# Shaping a nanobody against a nucleoside triphosphate pyrophosphatase

The target was a nucleoside triphosphate pyrophosphatase from Hyphomicrobiales. Its binding site comprised two helical stretches and a short loop, mixing nonpolar surface with charged side chains.

Target sequence: MSLWRLPEPLILASGSSVRRQLLTNAGIPVDVHPANIDERAIEKSASDLSPPQLAARLAHAKGEHVAQQFPSRVVLAADQTMACGDRVYHKPTDLAAAHAQITSLLGRTHELHAAIALFANGRCVFEGCETARLTMRDATPDFVGRYLDLAGEKVFTSVGGYQLEGIGVQLFEKIEGDYFTILGLPLLPLLKFLQSKQYVVA

Starting nanobody: EVQLVESGGGQVETGGSLRLSCQASGSISDIRIMAWFRQRPGKEREFVATIPSDGSYTTYGSSVKGRFTISRDNAKSTVYLQMNSLKPEDTAVYYCYAYESGESSWGQGTQVTVSS

Numbering ran sequentially along each chain and followed no antibody scheme. All structures and outcomes came from computer modelling, without experimental confirmation. Each design made substitutions in the binder and was compared with the reference, the best design so far, initially the starting nanobody.

## 1. p.Tyr97Trp + p.Glu103Asp

In the binder's third binding loop, CDR3, Tyr97 rested against target His99 and Pro141 and hydrogen-bonded to Asp142 and the Pro141 backbone. Binder Glu103 had no steady contact. According to the prediction, this pair probably impaired binding severely.

No reliable binding arrangement emerged. Tryptophan adds bulk and aspartate shortens an acidic side chain, but their effects could not be separated.

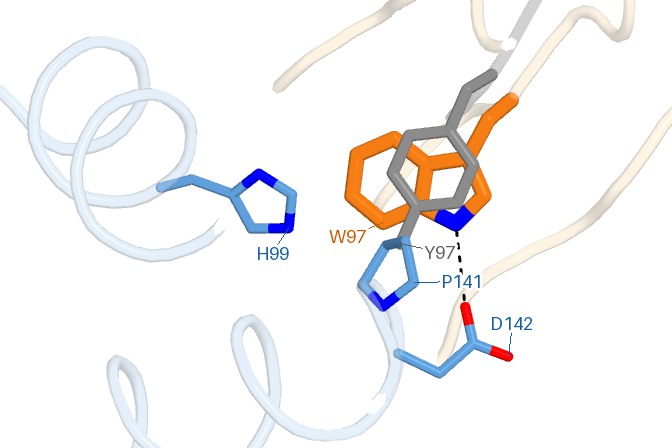
The p.Tyr97Trp substitution, with the old side chain gray, the new one orange and target His99, Pro141 and Asp142 blue. Each close-up shows one of several predicted models, with close polar atoms joined by dashes; the discussion ignores those that don't recur across predictions.

## 2. p.Arg32Lys + p.Tyr97Trp + p.Gly102Ala

Arg32 in CDR1 touched target Leu95 and formed a salt bridge with Asp149. Binder Tyr97 lay against target His99 and Pro141, while the binder's Gly102 backbone hydrogen-bonded to target Arg146. Relative to the reference, these substitutions made the predicted interaction much weaker.

The binder could not be placed with confidence, so no new contacts explained why fairly conservative changes cost so much.

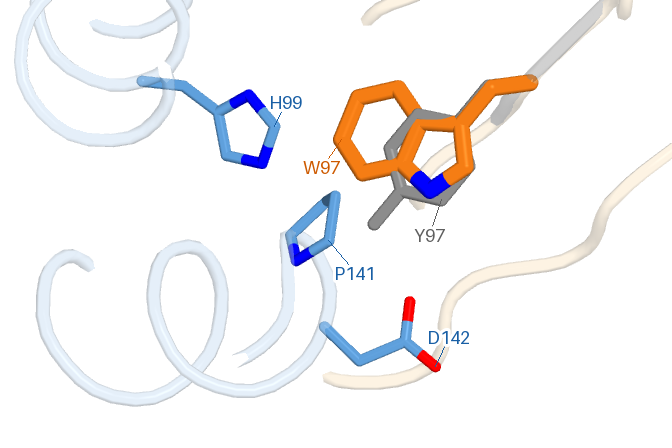
The p.Tyr97Trp substitution overlaid on the reference, beside target His99, Pro141 and Asp142.

## 3. p.Tyr57Met + p.Ser101Thr + p.Ser104Ile

Tyr57 in CDR2 grazed target Asp94. In CDR3, Ser101 brushed target Asp149 and Ser104 hydrogen-bonded to target Asp142. With these substitutions, computed binding came out far weaker than for the reference.

The modelled complex was uncertain. Isoleucine cannot replace serine's side-chain hydrogen bond, which may have contributed.

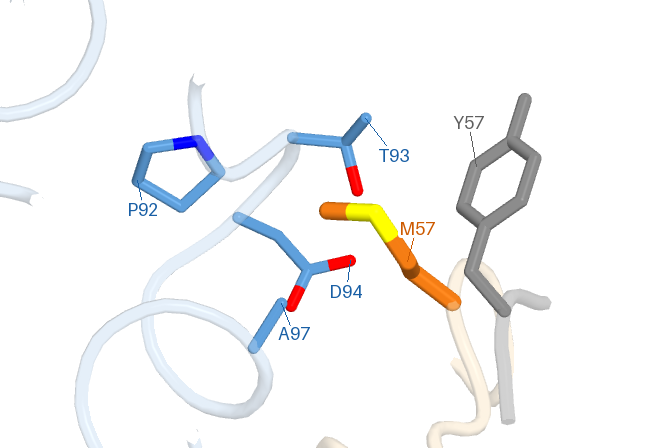
The p.Tyr57Met substitution overlaid on the reference, near target Thr93, Asp94 and Ala97.

## 4. p.Ile33Gln + p.Tyr97Met

Ile33 in CDR1 nestled against target Leu95 and His99, and binder Tyr97 met the same histidine. Against the target, this variant was predicted to perform far worse than the reference.

No dependable interface formed. Glutamine put a polar group into a largely nonpolar contact, and methionine removed both ring and hydroxyl; either could have hurt.

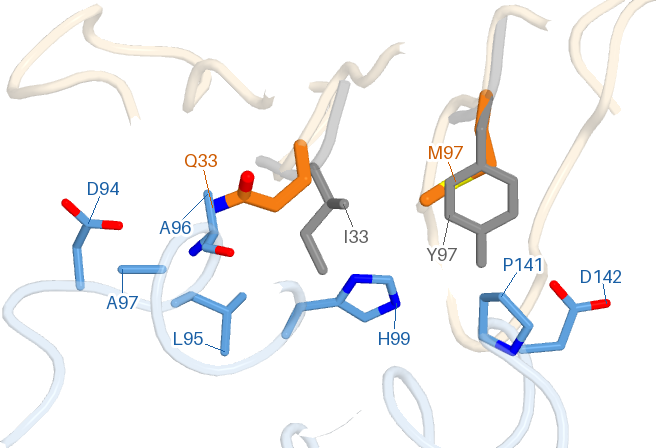
The p.Ile33Gln + p.Tyr97Met pair overlaid on the reference, near target Leu95, His99, Pro141 and Asp142.

## 5. p.Ile51Tyr + p.Tyr99Phe + p.Ser104Asp

Ile51 in CDR2 hardly reached target Ala96. Tyr99 in CDR3 lay across target Gly145, Arg146 and Asp149, hydrogen-bonding to Asp149 and the Arg146 backbone. Binder Ser104 bonded to target Asp142. Predicted binding with these substitutions worsened sharply.

The binder's position was unresolved. Plausible causes included losing the tyrosine hydroxyl and placing a negative charge beside target Asp142.

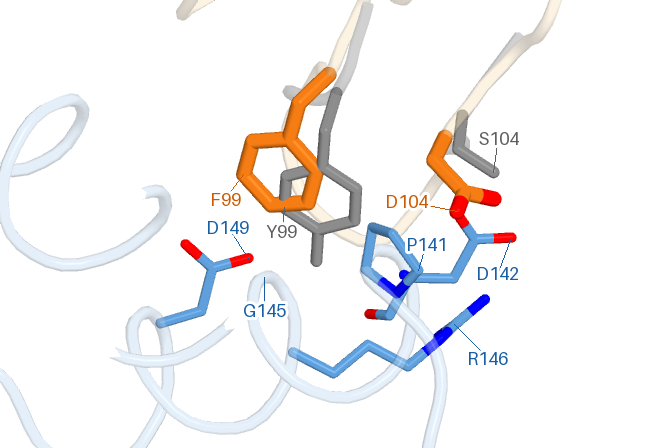
The p.Tyr99Phe + p.Ser104Asp pair overlaid on the reference, near target Asp142, Arg146 and Asp149.

## 6. p.Tyr99Trp + p.Ser101Asp

Binder Tyr99 hydrogen-bonded to target Asp149, which binder Ser101 only skimmed. Had these substitutions gone ahead, the reference would have been by far the better predicted binder.

Modelling gave no trustworthy contacts. The larger ring may have misplaced its hydrogen-bond donor, or the added acid may have repelled target Asp149.

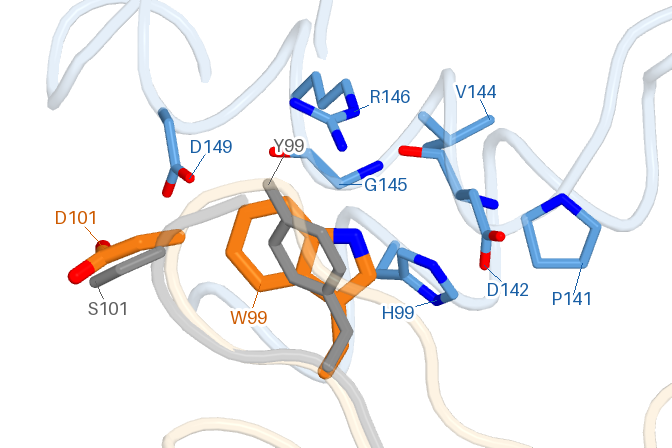
The p.Tyr99Trp + p.Ser101Asp pair overlaid on the reference, near target Gly145, Arg146 and Asp149.

## 7. p.Tyr97Arg + p.Ser101Asp + p.Gly102Asp

Within CDR3, Tyr97 covered target His99 and Pro141, Ser101 grazed target Asp149, and the Gly102 backbone bonded to target Arg146. As modelled, this combination probably impaired binding greatly.

No convincing complex appeared. Lost aromatic packing and extra acids near target Asp149 were both possible reasons.

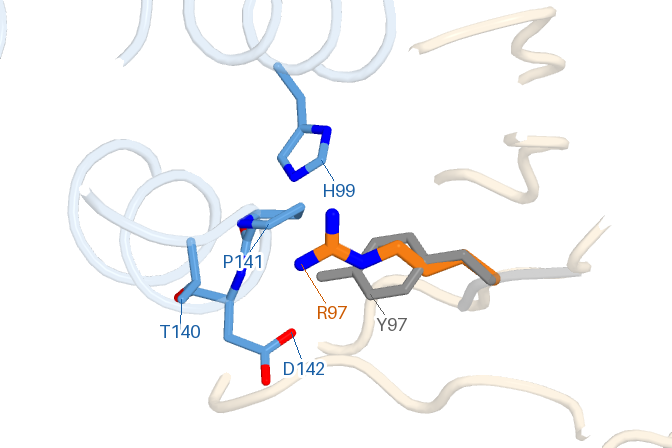
The p.Tyr97Arg substitution overlaid on the reference, beside target His99, Pro141 and Asp142.

## 8. p.Arg32Phe + p.Ile51Leu + p.Tyr99Phe

Binder Arg32 and Tyr99 both engaged target Asp149, while binder Ile51 lightly touched target Ala96. Relative to the reference, these substitutions made the computed interaction far weaker.

The binder found no reliable placement. Phenylalanine offers neither charge nor hydroxyl, so target Asp149 presumably lost its main polar partners.

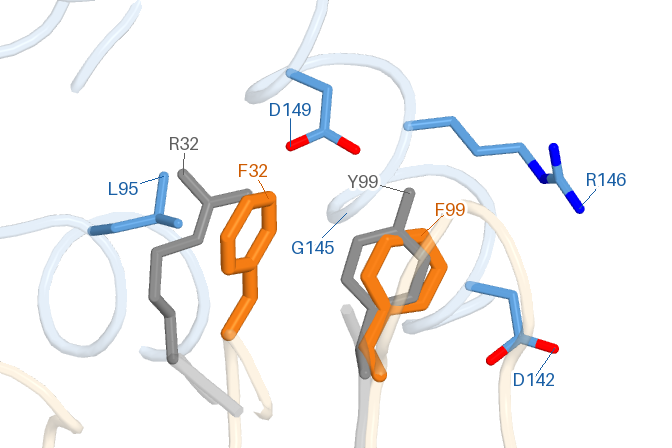
The p.Arg32Phe + p.Tyr99Phe pair overlaid on the reference, near target Leu95, Arg146 and Asp149.

## 9. p.Tyr57Gln + p.Tyr97Ile

Binder Tyr57 just reached target Asp94, whereas binder Tyr97 engaged target His99, Pro141 and Asp142. With this pair, predicted binding came out much weaker than for the reference.

The new contacts could not be established. Short, branched isoleucine seemed a poor substitute for a flat ring bearing a hydrogen-bond donor, although it was not tested alone.

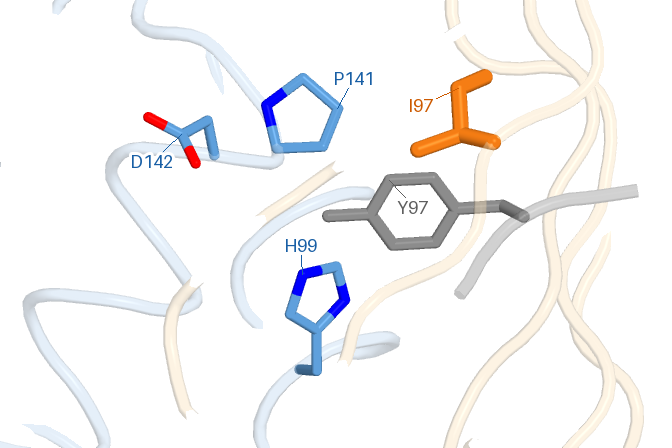
The p.Tyr97Ile substitution beside target His99, Pro141 and Asp142.

## 10. p.Pro52Ser + p.Tyr97Trp + p.Gly102Ala

Pro52 in CDR2 brushed target Ala96. Binder Tyr97 contacted target His99, Pro141 and Asp142, and the binder's Gly102 backbone bonded to target Arg146. Against the target, this variant was predicted to perform better than the reference, and it became the new reference.

Binder Trp97 kept the ring packing and the bond to target Asp142, but not the bond to the Pro141 backbone. The binder's Ala102 backbone bonded to target Asp149, while Ser52 stayed peripheral. Binder Ile33 gained contact with target Ala96, and binder Tyr57 with target Asp94 and Ala96. Binder Phe37 left target Thr103, and binder Tyr99 lost its bond to the target Arg146 backbone.

The same Trp97 and Ala102 had fared badly in design 2, so context apparently mattered. Replacing rigid proline may have let CDR2 adjust, but those designs also differed at position 32.

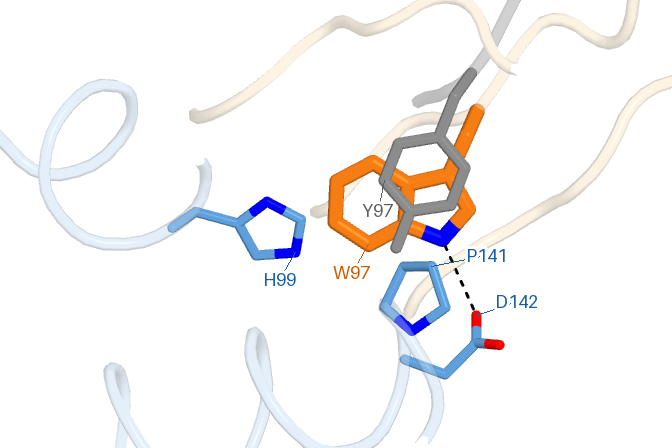
The p.Tyr97Trp substitution beside target His99, Pro141 and Asp142.

## 11. p.Arg32Lys + p.Thr58Gly + p.Thr59Tyr

Binder Arg32 touched target Leu95 and paired with Asp149. In CDR2, Thr58 had no lasting contact and Thr59 grazed target Ala100. Predicted binding with these substitutions improved, and all were carried forward.

Binder Tyr59 hydrogen-bonded to target Asp94 and lay over target Ala96 and Ala97. Binder Lys32 kept the salt bridge but left target Leu95, and Gly58 made no steady contact. Binder Ile33 and Tyr57 gave up their recent gains. A ring covering small alanines, with its hydroxyl reaching an acid, was the likeliest benefit, though its share was not isolated.

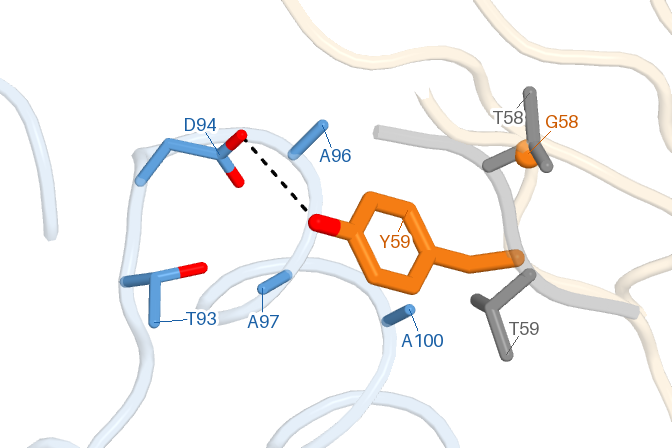
The p.Thr58Gly + p.Thr59Tyr pair near target Asp94, Ala96, Ala97 and Ala100.

## 12. p.Ile33Arg + p.Trp97Tyr + p.Ser101Glu

Binder Ile33 rested on target Leu95 and His99, binder Trp97 on target His99 and Pro141, and binder Ser101 skimmed target Asp149. Had these substitutions gone ahead, the reference would have remained much the better binder in the prediction.

No credible arrangement resulted. Tyr97 had supported the starting interface, so suspicion fell more on arginine entering a nonpolar contact or glutamate approaching target Asp149.

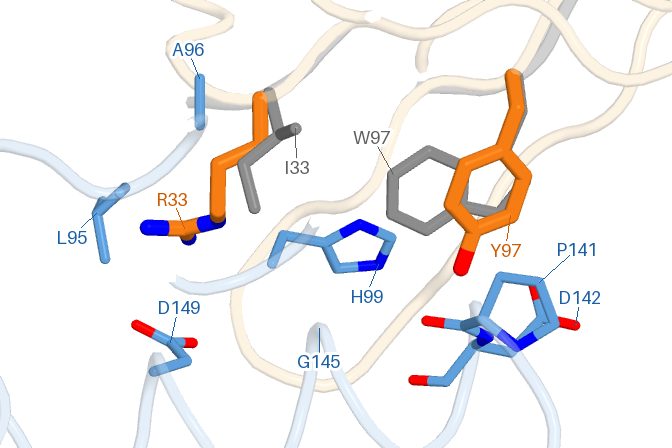
The p.Ile33Arg + p.Trp97Tyr pair overlaid on the reference, near target Leu95, His99 and Pro141.

## 13. p.Tyr59Met + p.Trp97Arg + p.Tyr99His

Binder Tyr59, Trp97 and Tyr99 each combined ring packing with a hydrogen bond, to target Asp94, Asp142 and Asp149 respectively. By the prediction, replacing them probably impaired binding severely.

The complex could not be modelled reliably, perhaps because packing was disturbed across the whole site at once.

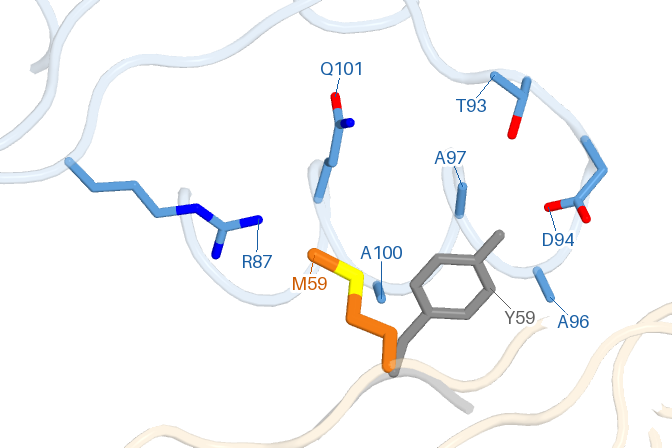
The p.Tyr59Met substitution overlaid on the reference, near target Asp94, Ala96, Ala97 and Ala100.

## 14. p.Ser52Gly + p.Ser101Val + p.Ser104Asn

Binder Ser52 brushed target Asp94 and Ala96, and binder Ser101 brushed target Asp149. Binder Ser104 touched and hydrogen-bonded to target Asp142. Relative to the reference, these substitutions made the modelled interaction far weaker.

Gly52 and Val101 remained marginal contacts. Binder Asn104 still touched target Asp142 but no longer bonded to it, and binder Tyr99 lost its bond to target Asp149. Those losses suggested that a polar side chain also needed suitable length and orientation.

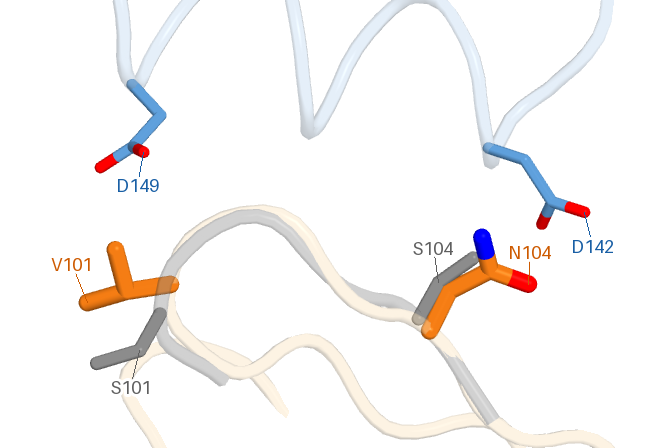
The p.Ser101Val + p.Ser104Asn pair beside target Asp142 and Asp149.

## 15. p.Lys32Tyr + p.Tyr99Arg + p.Ser101Asn

These binder residues converged on target Asp149: Lys32 through a salt bridge, Tyr99 through packing and a hydrogen bond, and Ser101 only faintly. With the substitutions, computed binding came out far weaker than for the reference.

The binder's placement became uncertain. A positive charge at position 99 apparently could not make up for the lysine and ring that were removed.

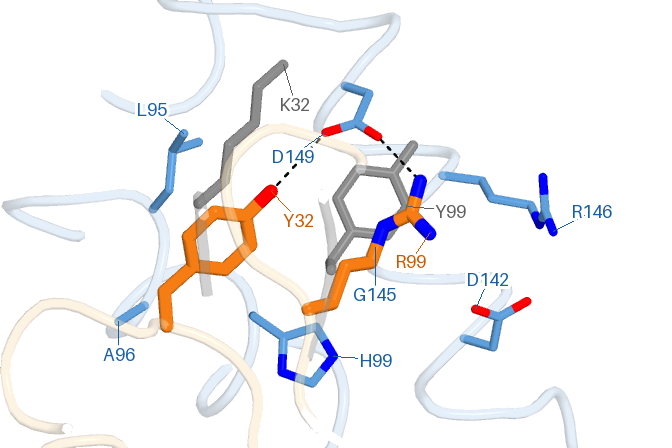
The p.Lys32Tyr + p.Tyr99Arg pair near target Leu95, Gly145, Arg146 and Asp149.

## 16. p.Met34Ile + p.Glu100Arg

Neither Met34 in CDR1 nor Glu100 in CDR3 touched the target consistently. Against the target, this variant was predicted to perform better than the reference, and it took over that role.

Neither new residue made steady contact. Binder Lys32 gained packing against target Asp149 and framework Phe47 against target Thr103, while framework Trp106 lost a hydrogen bond to target Asp142. The contacts did not clearly explain the gain. The charge reversal may have suited the site's aspartates, or isoleucine may have altered the binder's internal packing.

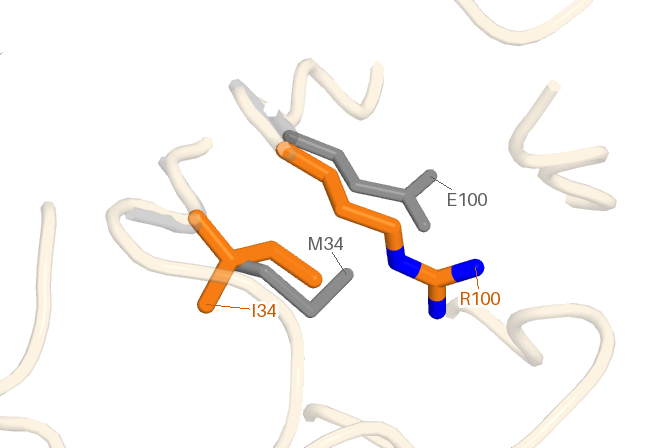
The p.Met34Ile + p.Glu100Arg pair, with no target residue close enough to draw.

## 17. p.Ile33Met + p.Tyr59Phe + p.Ser104Gly

Binder Ile33 lay against target Leu95 and His99. Binder Tyr59 covered target Asp94, Ala96, Ala97 and Ala100 and hydrogen-bonded to Asp94, while binder Ser104 bonded to target Asp142. Predicted binding with these substitutions worsened greatly.

Binder Met33 additionally reached target Gly145 and Leu148, and binder Tyr57 gained bonds to target Thr93 and Asp94. However, Phe59 kept only the alanine contacts, and Gly104 scarcely met target Asp142. Losing the hydroxyls at binder positions 59 and 104 plausibly outweighed the added contacts.

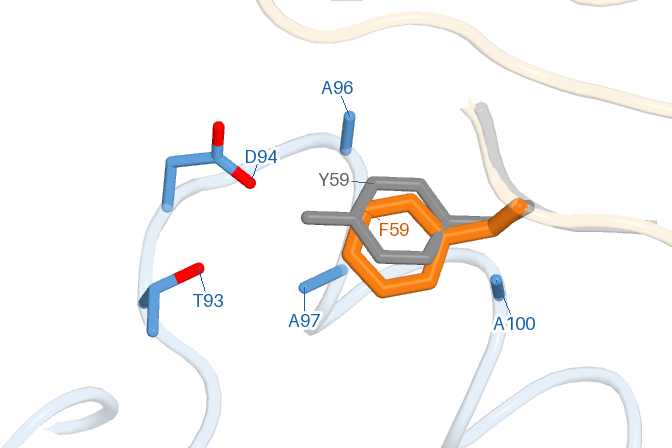
The p.Tyr59Phe substitution near target Asp94, Ala96, Ala97 and Ala100.

## The final design and what the predictions favored

Design 16 was the best overall, with far better predicted binding than the start and a confidently modelled interface. It carried p.Arg32Lys + p.Met34Ile + p.Pro52Ser + p.Thr58Gly + p.Thr59Tyr + p.Tyr97Trp + p.Glu100Arg + p.Gly102Ala.

Final sequence: EVQLVESGGGQVETGGSLRLSCQASGSISDIKIIAWFRQRPGKEREFVATISSDGSYGYYGSSVKGRFTISRDNAKSTVYLQMNSLKPEDTAVYYCWAYRSAESSWGQGTQVTVSS

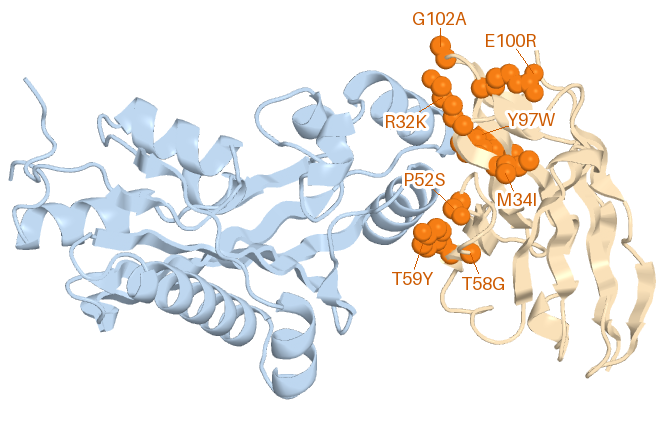
The whole final complex, with the target pale blue, the binder pale orange and side chains differing from the start as orange spheres.

Because substitutions always came in groups, preferences at single positions remained inferences. Above all, the predictions favored aromatic side chains that lay against a helix while donating a hydrogen bond to an aspartate. Binder Tyr59 served target Asp94 and the neighboring alanines, and binder Tyr99 served target Gly145, Arg146 and Asp149. Binder position 97 met target His99, Pro141 and Asp142 with tyrosine or, in a suitable background, tryptophan.

Around these rings, the favored binder had a positive residue at 32 for target Asp149, nonpolar Ile33 for target Leu95 and His99, and the small hydroxyl of Ser104 for target Asp142. A small residue at 102 bonded through its backbone, and binder Phe37, Phe47, Thr50 and Trp106 completed the packing.

The predictions disfavored combinations that removed the central rings, stripped hydroxyls from binder positions 59, 99 or 104, made position 33 polar, or placed acids at 101 or 104, next to the target's own aspartates.